Mutating a minibinder against dephospho-CoA kinase

The target is dephospho-CoA kinase from Heliobacteriaceae.

Target sequence: MTGMKIALTGKMRAGKDTAADYLVNYLGFKRFALGDGIRDLCSQLFPGADANGKPRTLYQNVGEAMRKIESDVWINHLLRRIDEETRHDDNIVVTDIRQWDEYFSMMDNGFLIGRVNASEITRIRRMKALGDQVNVNRIRHKTEKVVDKLFVDFEIENEGSVKEMYRQMDQVLINLTKKVA

Starting binder sequence: MSEEAFERLLDKLRRAAEGGSPFPPSPAALKPGMAYFRVMLELKKQLKDPDLSPEEREIIEEGVAAAKKVLLKRFRPHFEEIGEAEQFERILDA

Co-folded model of the target and the binder:
Amino acid sequence: MTGMKIALTGKMRAGKDTAADYLVNYLGFKRFALGDGIRDLCSQLFPGADANGKPRTLYQNVGEAMRKIESDVWINHLLRRIDEETRHDDNIVVTDIRQWDEYFSMMDNGFLIGRVNASEITRIRRMKALGDQVNVNRIRHKTEKVVDKLFVDFEIENEGSVKEMYRQMDQVLINLTKKVA
Amino acid sequence: MSEEAFERLLDKLRRAAEGGSPFPPSPAALKPGMAYFRVMLELKKQLKDPDLSPEEREIIEEGVAAAKKVLLKRFRPHFEEIGEAEQFERILDA
């Protein structure tokens, strides 16, 4: 009895967190993120750095510095956490796959890759609604374009209601269960 | 095609394992190889487009390199044991 393993990718503000929330809150998935190790290390070494919000520059710098020492350090940390905190029959979701080595590592570890899509117009609208500074160079940055090149096992279109996204997730899970069976 | 050539090499590994090789690959190691190879081939196909921007070309080249790295890590030692490492590398570089 092997649990379902899903890794989610998608461009900024496409709705990856909404899809992960559904899996966790309604379907009992255990959530992991590649950034978990970075946040944990920063909370230990730089206590209080998040007192005024998420310290994005700190996380980026620490993440990059450790990858220069060992390129797959955060992937390996994530996999060790999963091994320690889950059983073989647990359902698992990993969020925010955005690089080739992360993509291949998830495939190699039995994860099905899903992409959450939303049009650029919708993503910009969401950025404005959340108070983000809309920057065309960030939206069309190379790292966002990698998402488009990944070959995925399923896609979710997040242009409409949250209810419609959940319906798509249900259908995907049904289809994946039939392929496994 | 290159896909058929790689499949024939995987068959050689499979047959060597069945023949009692002292260093057989596990069956699990053989199954994902075609998936990685197909990703690499599709990316190489995309590199033939003369209208790629330099940024798009870089992204696709990084994907090819990443796929090649995984394939070499998983399979090269096994192909070397059966004397097929050079053929394997030629197929990856074609």
């Amino acid at each position: 009895m092997t649990g379902m393993k899903i890794a989610l990718t998608g461009k900024m503000r496409a709705g990856k967190d909404t899809a992960a929330d559904y899996l966790v809150n309604y379907l009992g998935f255990k959530r992991f993120a590649l950034g978990d190790g970075i946040r944990d290390l920063c909370s230990q070494l730089f206590p209080g750095a998040d007192a005024n919000g998420k310290p994005r520059t700190l996380y980026q710098n620490v993440g990059e510095a450790m990858r220069k020492i060992e390129s797959d350090v955060w992937i390996n940390h994530l996999l060790r956490r999963i091994d320690e905190e889950t059983r073989h029959d647990d359902n698992i979701v990993v969020t925010d796959i955005r690089q080739w080595d992360e993509y291949f590592s998830m495939m190699d570890n039995g994860f099905l890759i899903g992409r959450v899509n939303a049009s650029e117009i919708t993503r910009i609208r969401r950025m404005k609604a959340l108070g983000d500074q809309v920057n065309v160079n960030r939206i069309r940055h190379k790292t966002e374009k990698v998402v488009d090149k990944l070959f995925v096992d399923f896609e979710i279109e997040n242009e409409g209601s949250v209810k419609e996204m959940y319906r798509q997730m249900d259908q995907v899970l049904i289809n994946l269960t039939k392929k496994v069976a | 095609m290159s896909e058929e050539a790689f499949e024939r090499l995987l068959d050689k590994l499979r047959r060597a394992a069945e023949g009692g090789s002292p260093f057989p690959p596990s069956p699990a190691a053989l199954k994902p190889g075609m998936a990685y190879f197909r990703v690499m081939l599709e990316l190489k196909k995309q590199l033939k487009d003369p209208d790629l921007s330099p940024e798009e070309r870089e992204i696709i080249e990084e994907g090819v390199a990443a796929a090649k790295k995984v394939l070499l890590k998983r399979f090269r030692p096994h192909f070397e044991e059966i004397g097929e490492a050079e053929q394997f590398e030629r197929i990856l570089d074609a």

Every gain, loss and neutral result below, like every structure, is estimated by computation rather than measured.

The first mutant is G63A, in the binder's third helix, where G63 only grazes target W100 and F104. Predicted binding is far weaker, and the starting design remains the incumbent, the best design so far. The mutant cannot be placed reliably on the target. Glycine has no side chain, so a plausible reading is that even a methyl group is too much this close to the aromatic rings.

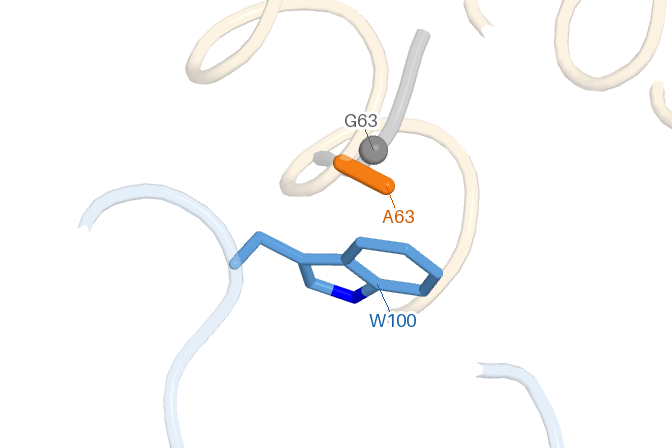
G63A beside target W100, with the old side chain in gray, the new one in orange and the target in blue. Dashes in these pictures mark polar contacts in a single prediction; the discussion ignores those that don't recur across predictions.

Next comes I59E + H78F. Binder I59 lies against target K142, K145 and V146 and makes a backbone hydrogen bond to W100, while H78 has no lasting target contact. The pair is predicted to destabilize the complex greatly. No dependable binding arrangement emerges; putting a charge in place of a packed hydrophobic residue is a likely cause, though H78F may contribute.

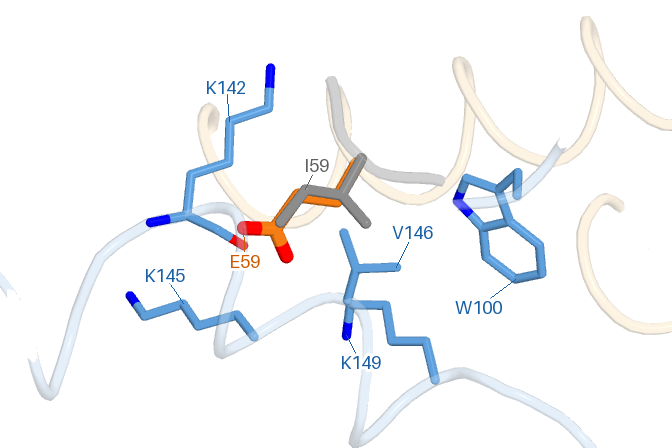
I59E with target W100, K142, K145, V146 and K149.

V39I alters a second-helix valine that touches target F104 and F151. The result is a large predicted gain, and this mutant becomes the incumbent. I39 keeps both contacts and also reaches target Y103 and M107, while binder K69 gains a salt bridge to target D101. The extra carbon probably fills this hydrophobic patch more completely.

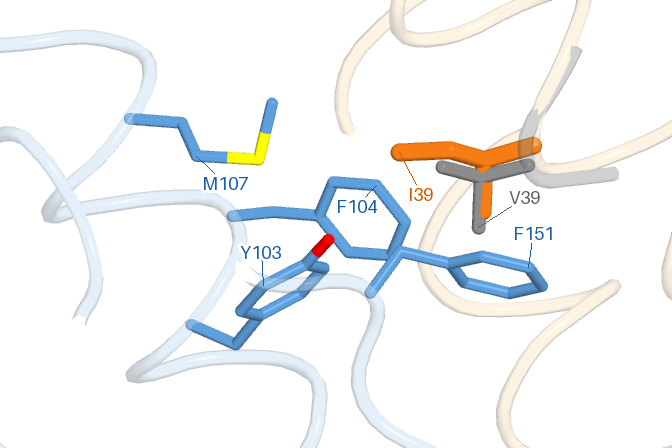
V39I with target Y103, F104, M107 and F151.

E56D shortens a glutamate that has no persistent partner on the target. Predicted binding is essentially unchanged, so the mutation is not kept. D56 does touch target K149 and forms a salt bridge with it, but exposed ion pairs often add little because water competes for both charges.

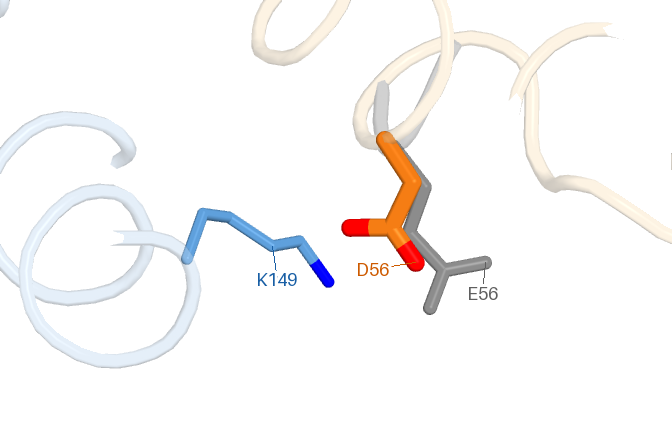
E56D with target K149.

A67M enlarges an alanine that rests on target F104. The predicted effect is negative. M67 still meets F104, but binder Y36 loses its contact with that ring and its hydrogen bond to the target D108 backbone, and binder I39 loses target Y103. The longer side chain seems to disturb the packing around it.

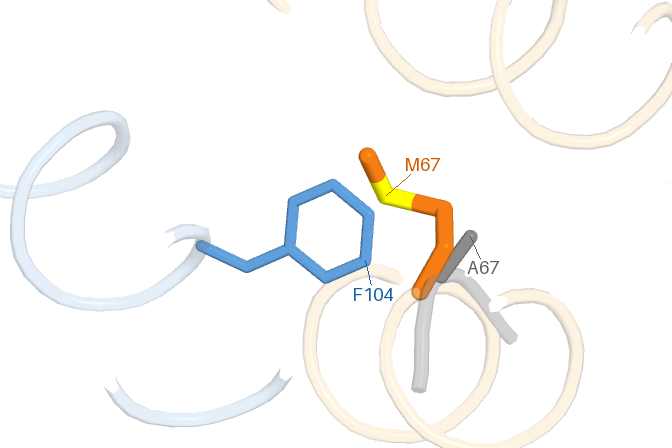
A67M with target F104.

E55Q removes the charge from a residue that leans on target K145 and forms a salt bridge with it. The predicted effect is neutral, and the incumbent stays. Q55 hydrogen bonds to K145 and touches target K142, while binder I59 picks up target K149. These contacts may make up for the missing ion pair.

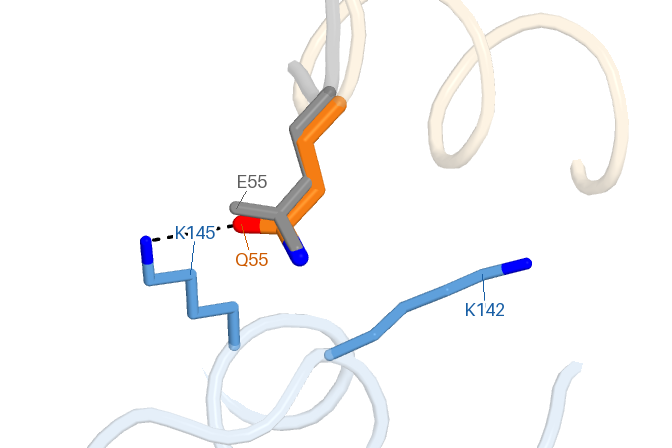
E55Q with target K142 and K145.

E55Y + V70D changes that same partner of target K145, along with a valine that sits against target F104 and D108. A large predicted loss follows. Y55 holds no stable contact, and D70 lies near the like charge of D108. Binder K69 loses its salt bridges to target D72 and D101, although binder K73 gains one to D72. Repulsion at position 70 is a reasonable suspect, but neither mutation is tested alone.

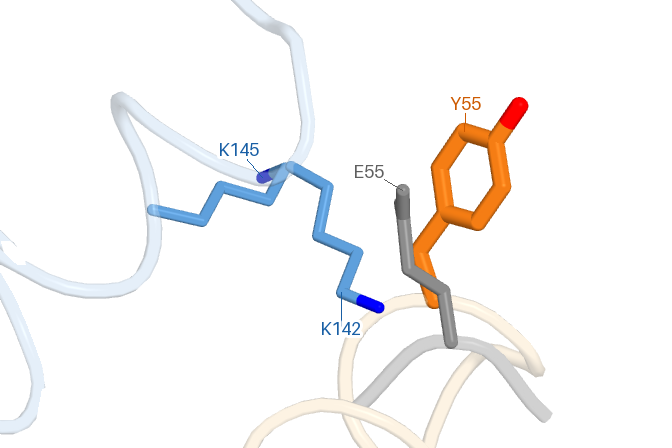
E55Y with target K142 and K145.

P32A replaces a second-helix proline that makes no regular contact with the target. It is predicted to stabilize the complex and joins V39I in the incumbent. A32 makes no regular contact either, so the contacts do not explain the gain. Alanine may simply support the helix better than proline does.

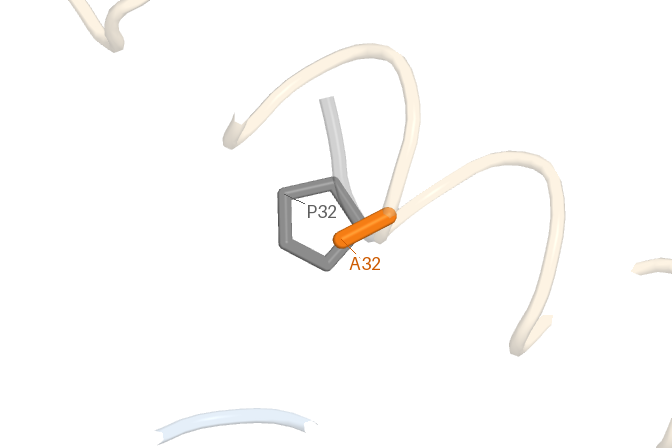
P32A, with no target residue near enough to be drawn.

E58W puts a large aromatic residue in place of a glutamate that packs and pairs its charge with target K142. Predicted binding stays about level, and E58 is retained. W58 lies against K142 without the salt bridge, and binder E55 gains packing on target K145, apparently an even trade.

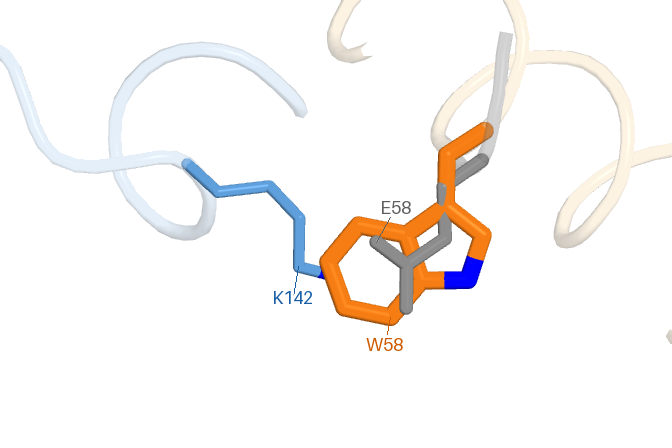
E58W with target K142.

In Q46K + I59E, the original glutamine just brushes target K149 and F151, and the isoleucine covers target K142, K145 and V146. Predicted binding is much weaker. E59 keeps the backbone hydrogen bond to target W100 and gains a salt bridge to K149, but leaves V146, while K46 has no consistent contact. Binder L43 also loses its packing on F151, as do binder E55 and E58 on K142. The new ion pair seems a poor substitute for hydrophobic packing, though Q46K may share the blame.

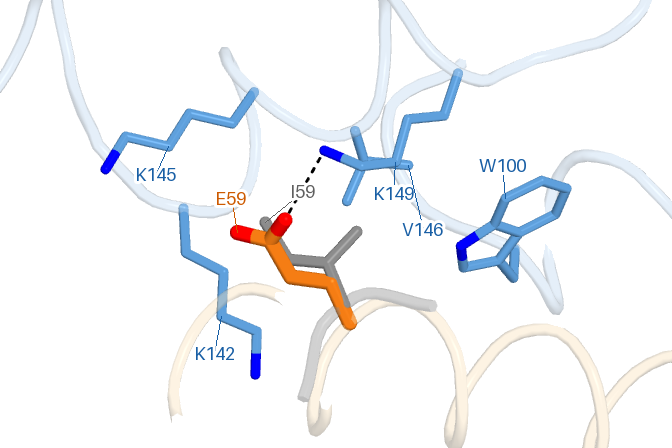
I59E with target W100, K142, K145, V146 and K149.

V64A + A66L shrinks a valine with no sustained target contact and enlarges an alanine that meets target W100 and F104. The predicted effect is strongly negative. L66 touches both rings and target D101, and binder E55 and I59 gain some packing. However, binder K69 loses its salt bridges to target D72 and D101, and binder V70 loses target D108. Leucine may crowd the interface, or V64A may loosen the binder's own fold.

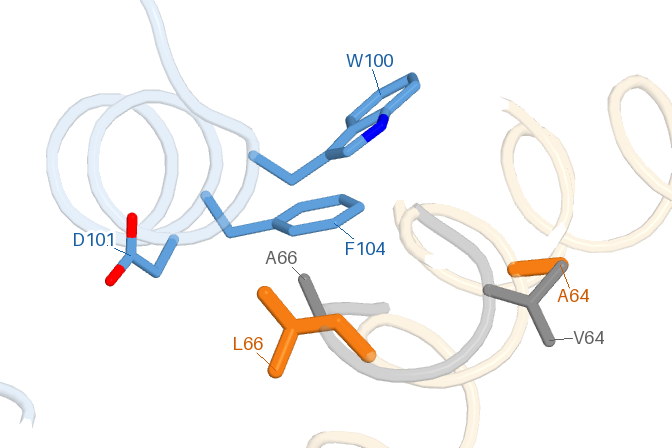
V64A + A66L with target W100, D101 and F104.

I59E + R90E again replaces the isoleucine on target K142, K145 and V146, this time with a charge reversal at a fourth-helix residue lacking any firm target contact. The predicted loss is large. E59 retains only the backbone hydrogen bond to target W100, and binder L43, E55 and E58 again lose packing. I59E is never isolated, but its poor showing with different partners points to it as the common cause.

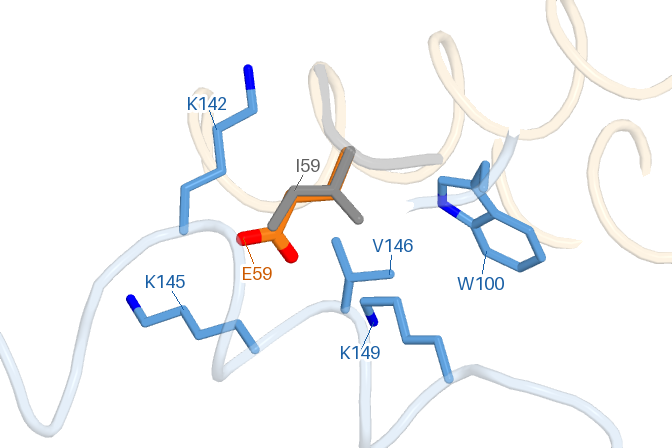
I59E with target W100, K142, K145, V146 and K149.

E55D shortens a glutamate that, in this incumbent, touches target K142 and forms a salt bridge with K145. Predicted binding hardly changes, and the incumbent stands. D55 keeps the salt bridge and gives up the K142 contact, which suggests that this contact matters little.

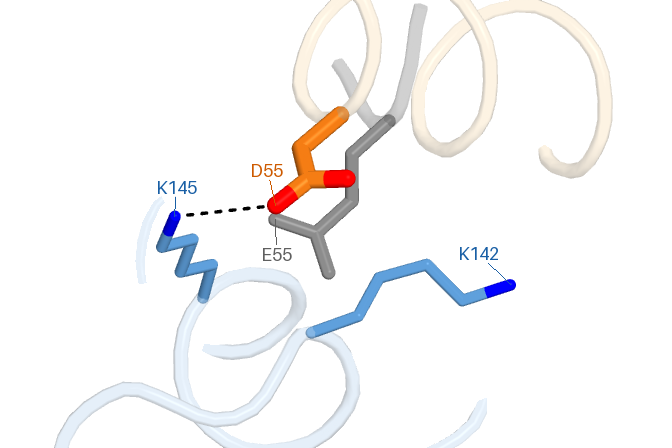
E55D with target K142 and K145.

L43R introduces a charge where a second-helix leucine meets target W100 and F151. It is predicted to destabilize the complex severely. R43 still touches both rings, but binder E55 loses target K142 and binder I60 loses target K149. Taking a charge out of water and into a hydrophobic patch is probably costly, even when the neighbors stay the same.

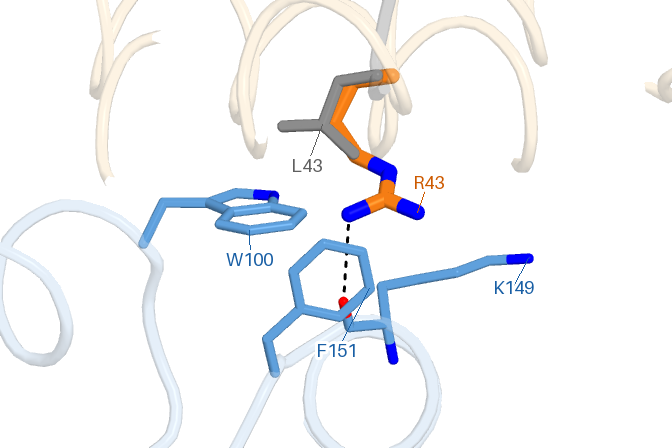
L43R with target W100, K149 and F151.

A35K + Y36I changes adjacent second-helix residues. A35 has no settled target contact, whereas Y36 lies on target F104, M107 and D108 and hydrogen bonds to the D108 side chain and backbone. Predicted binding is stronger, and both mutations enter the incumbent. K35 reaches M107 and forms a salt bridge with target D153, while I36 keeps the tyrosine's packing partners without its hydrogen bonds. Binder A32 now touches D108 and binder K73 pairs with target D72, though binder E55, E58 and I60 lose some packing. The lysine's new contacts may drive the gain, but its share cannot be separated from the isoleucine's.

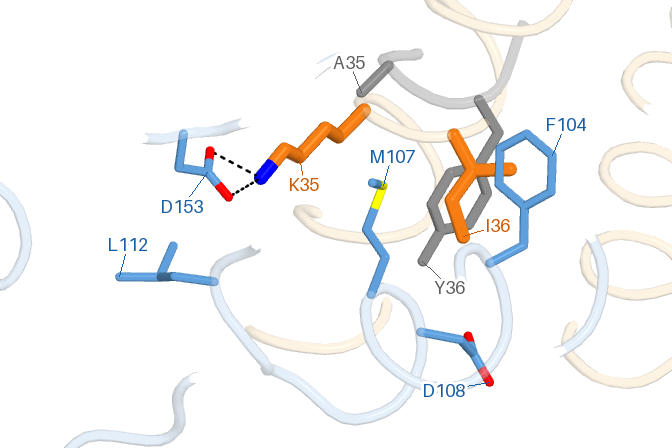
A35K + Y36I with target F104, M107, D108, L112 and D153.

L43M returns to the leucine on target W100 and F151. The predicted effect is negligible, so leucine stays. M43 touches both rings and adds target F104, while binder K69 loses its salt bridge to target D72. Taken with L43R, this suggests that hydrophobic character matters more here than exact shape.

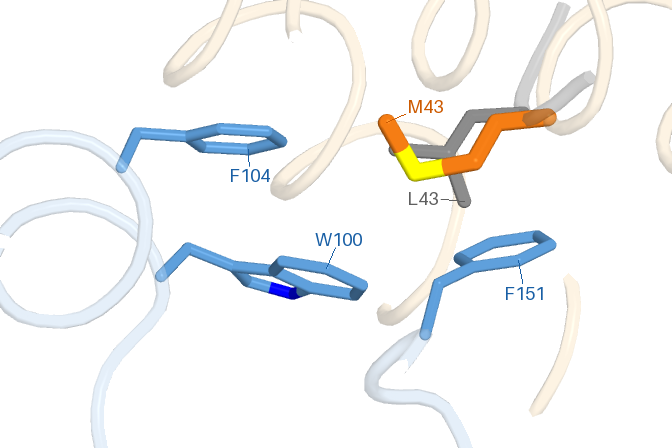
L43M with target W100, F104 and F151.

E55Q is now made in the updated incumbent, where E55 rests on target K145 and pairs with its charge. Once again predicted binding is about the same, and the mutation is left out. Q55 keeps only a hydrogen bond to K145, so the salt bridge appears dispensable.

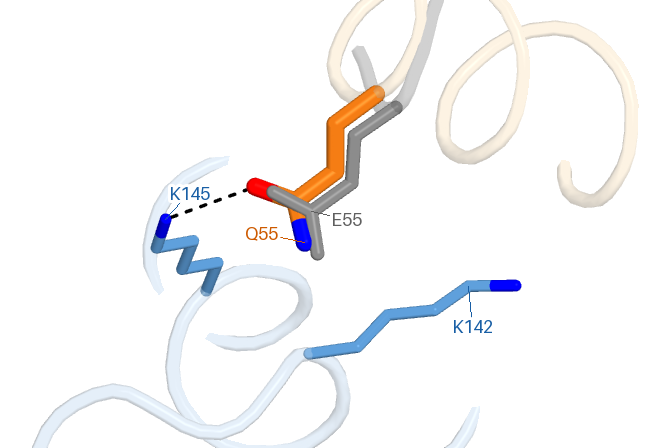
E55Q with target K142 and K145.

V70L lengthens the valine that contacts target F104 and D108. There is no clear predicted gain or loss, and valine remains. L70 adds target S105, but binder A66 and K69 lose their contacts with target D101, so the changes may cancel.

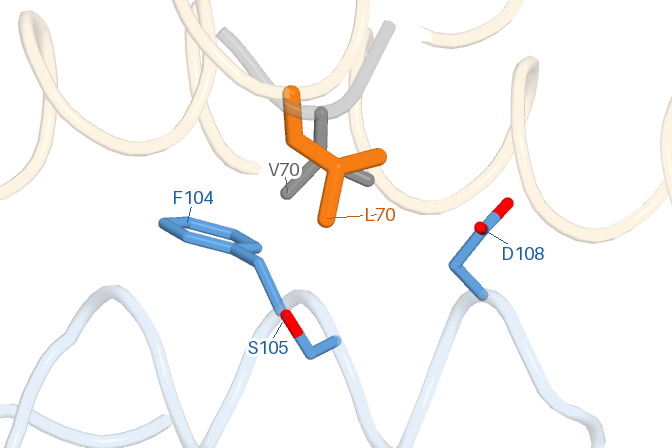
V70L with target F104, S105 and D108.

The best design overall is P32A + A35K + Y36I + V39I. Its interface is modelled with confidence, and its predicted binding is far stronger than that of the starting design.

Final binder sequence: MSEEAFERLLDKLRRAAEGGSPFPPSPAALKAGMKIFRIMLELKKQLKDPDLSPEEREIIEEGVAAAKKVLLKRFRPHFEEIGEAEQFERILDA

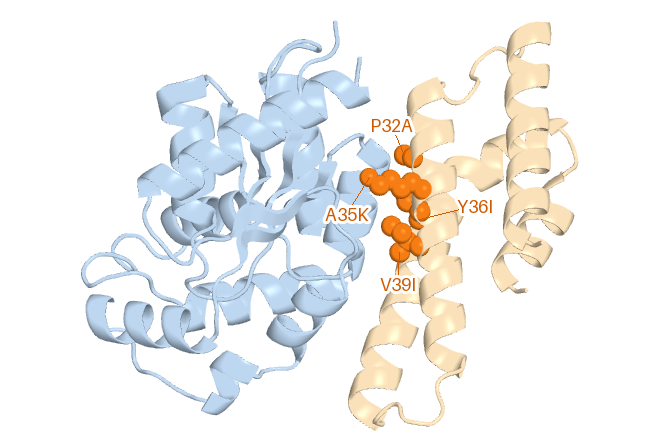
The whole final complex, with the target in pale blue, the binder in pale orange and the side chains that differ from the start as orange spheres.

The predictions favor a binder whose second and third helices fit closely over the target's hydrophobic patch of W100, Y103, F104, M107 and F151. On the binder, that means isoleucine rather than valine at 39, leucine or methionine at 43, and valine or leucine at 70. They also favor keeping I59 against target K142 and V146, and small residues facing the rings: glycine at 63, alanine at 67 and probably alanine at 66. Alanine is preferred to proline at 32, and binder K35 and I36 are favored as a pair, with the lysine reaching target D153.

Around this core, binder E55, E58 and E62 face target K142 and K145, while binder K69, K73 and R74 meet the acidic group of target D72, D101 and D108. Single changes at binder positions 55, 56 and 58 make little predicted difference, even when they add or remove a salt bridge. The predictions argue against added bulk at 63 or 67 and against arginine at 43. With less certainty, because the evidence comes from paired mutations, they also disfavor leucine at 66 and acidic side chains at 59 or 70.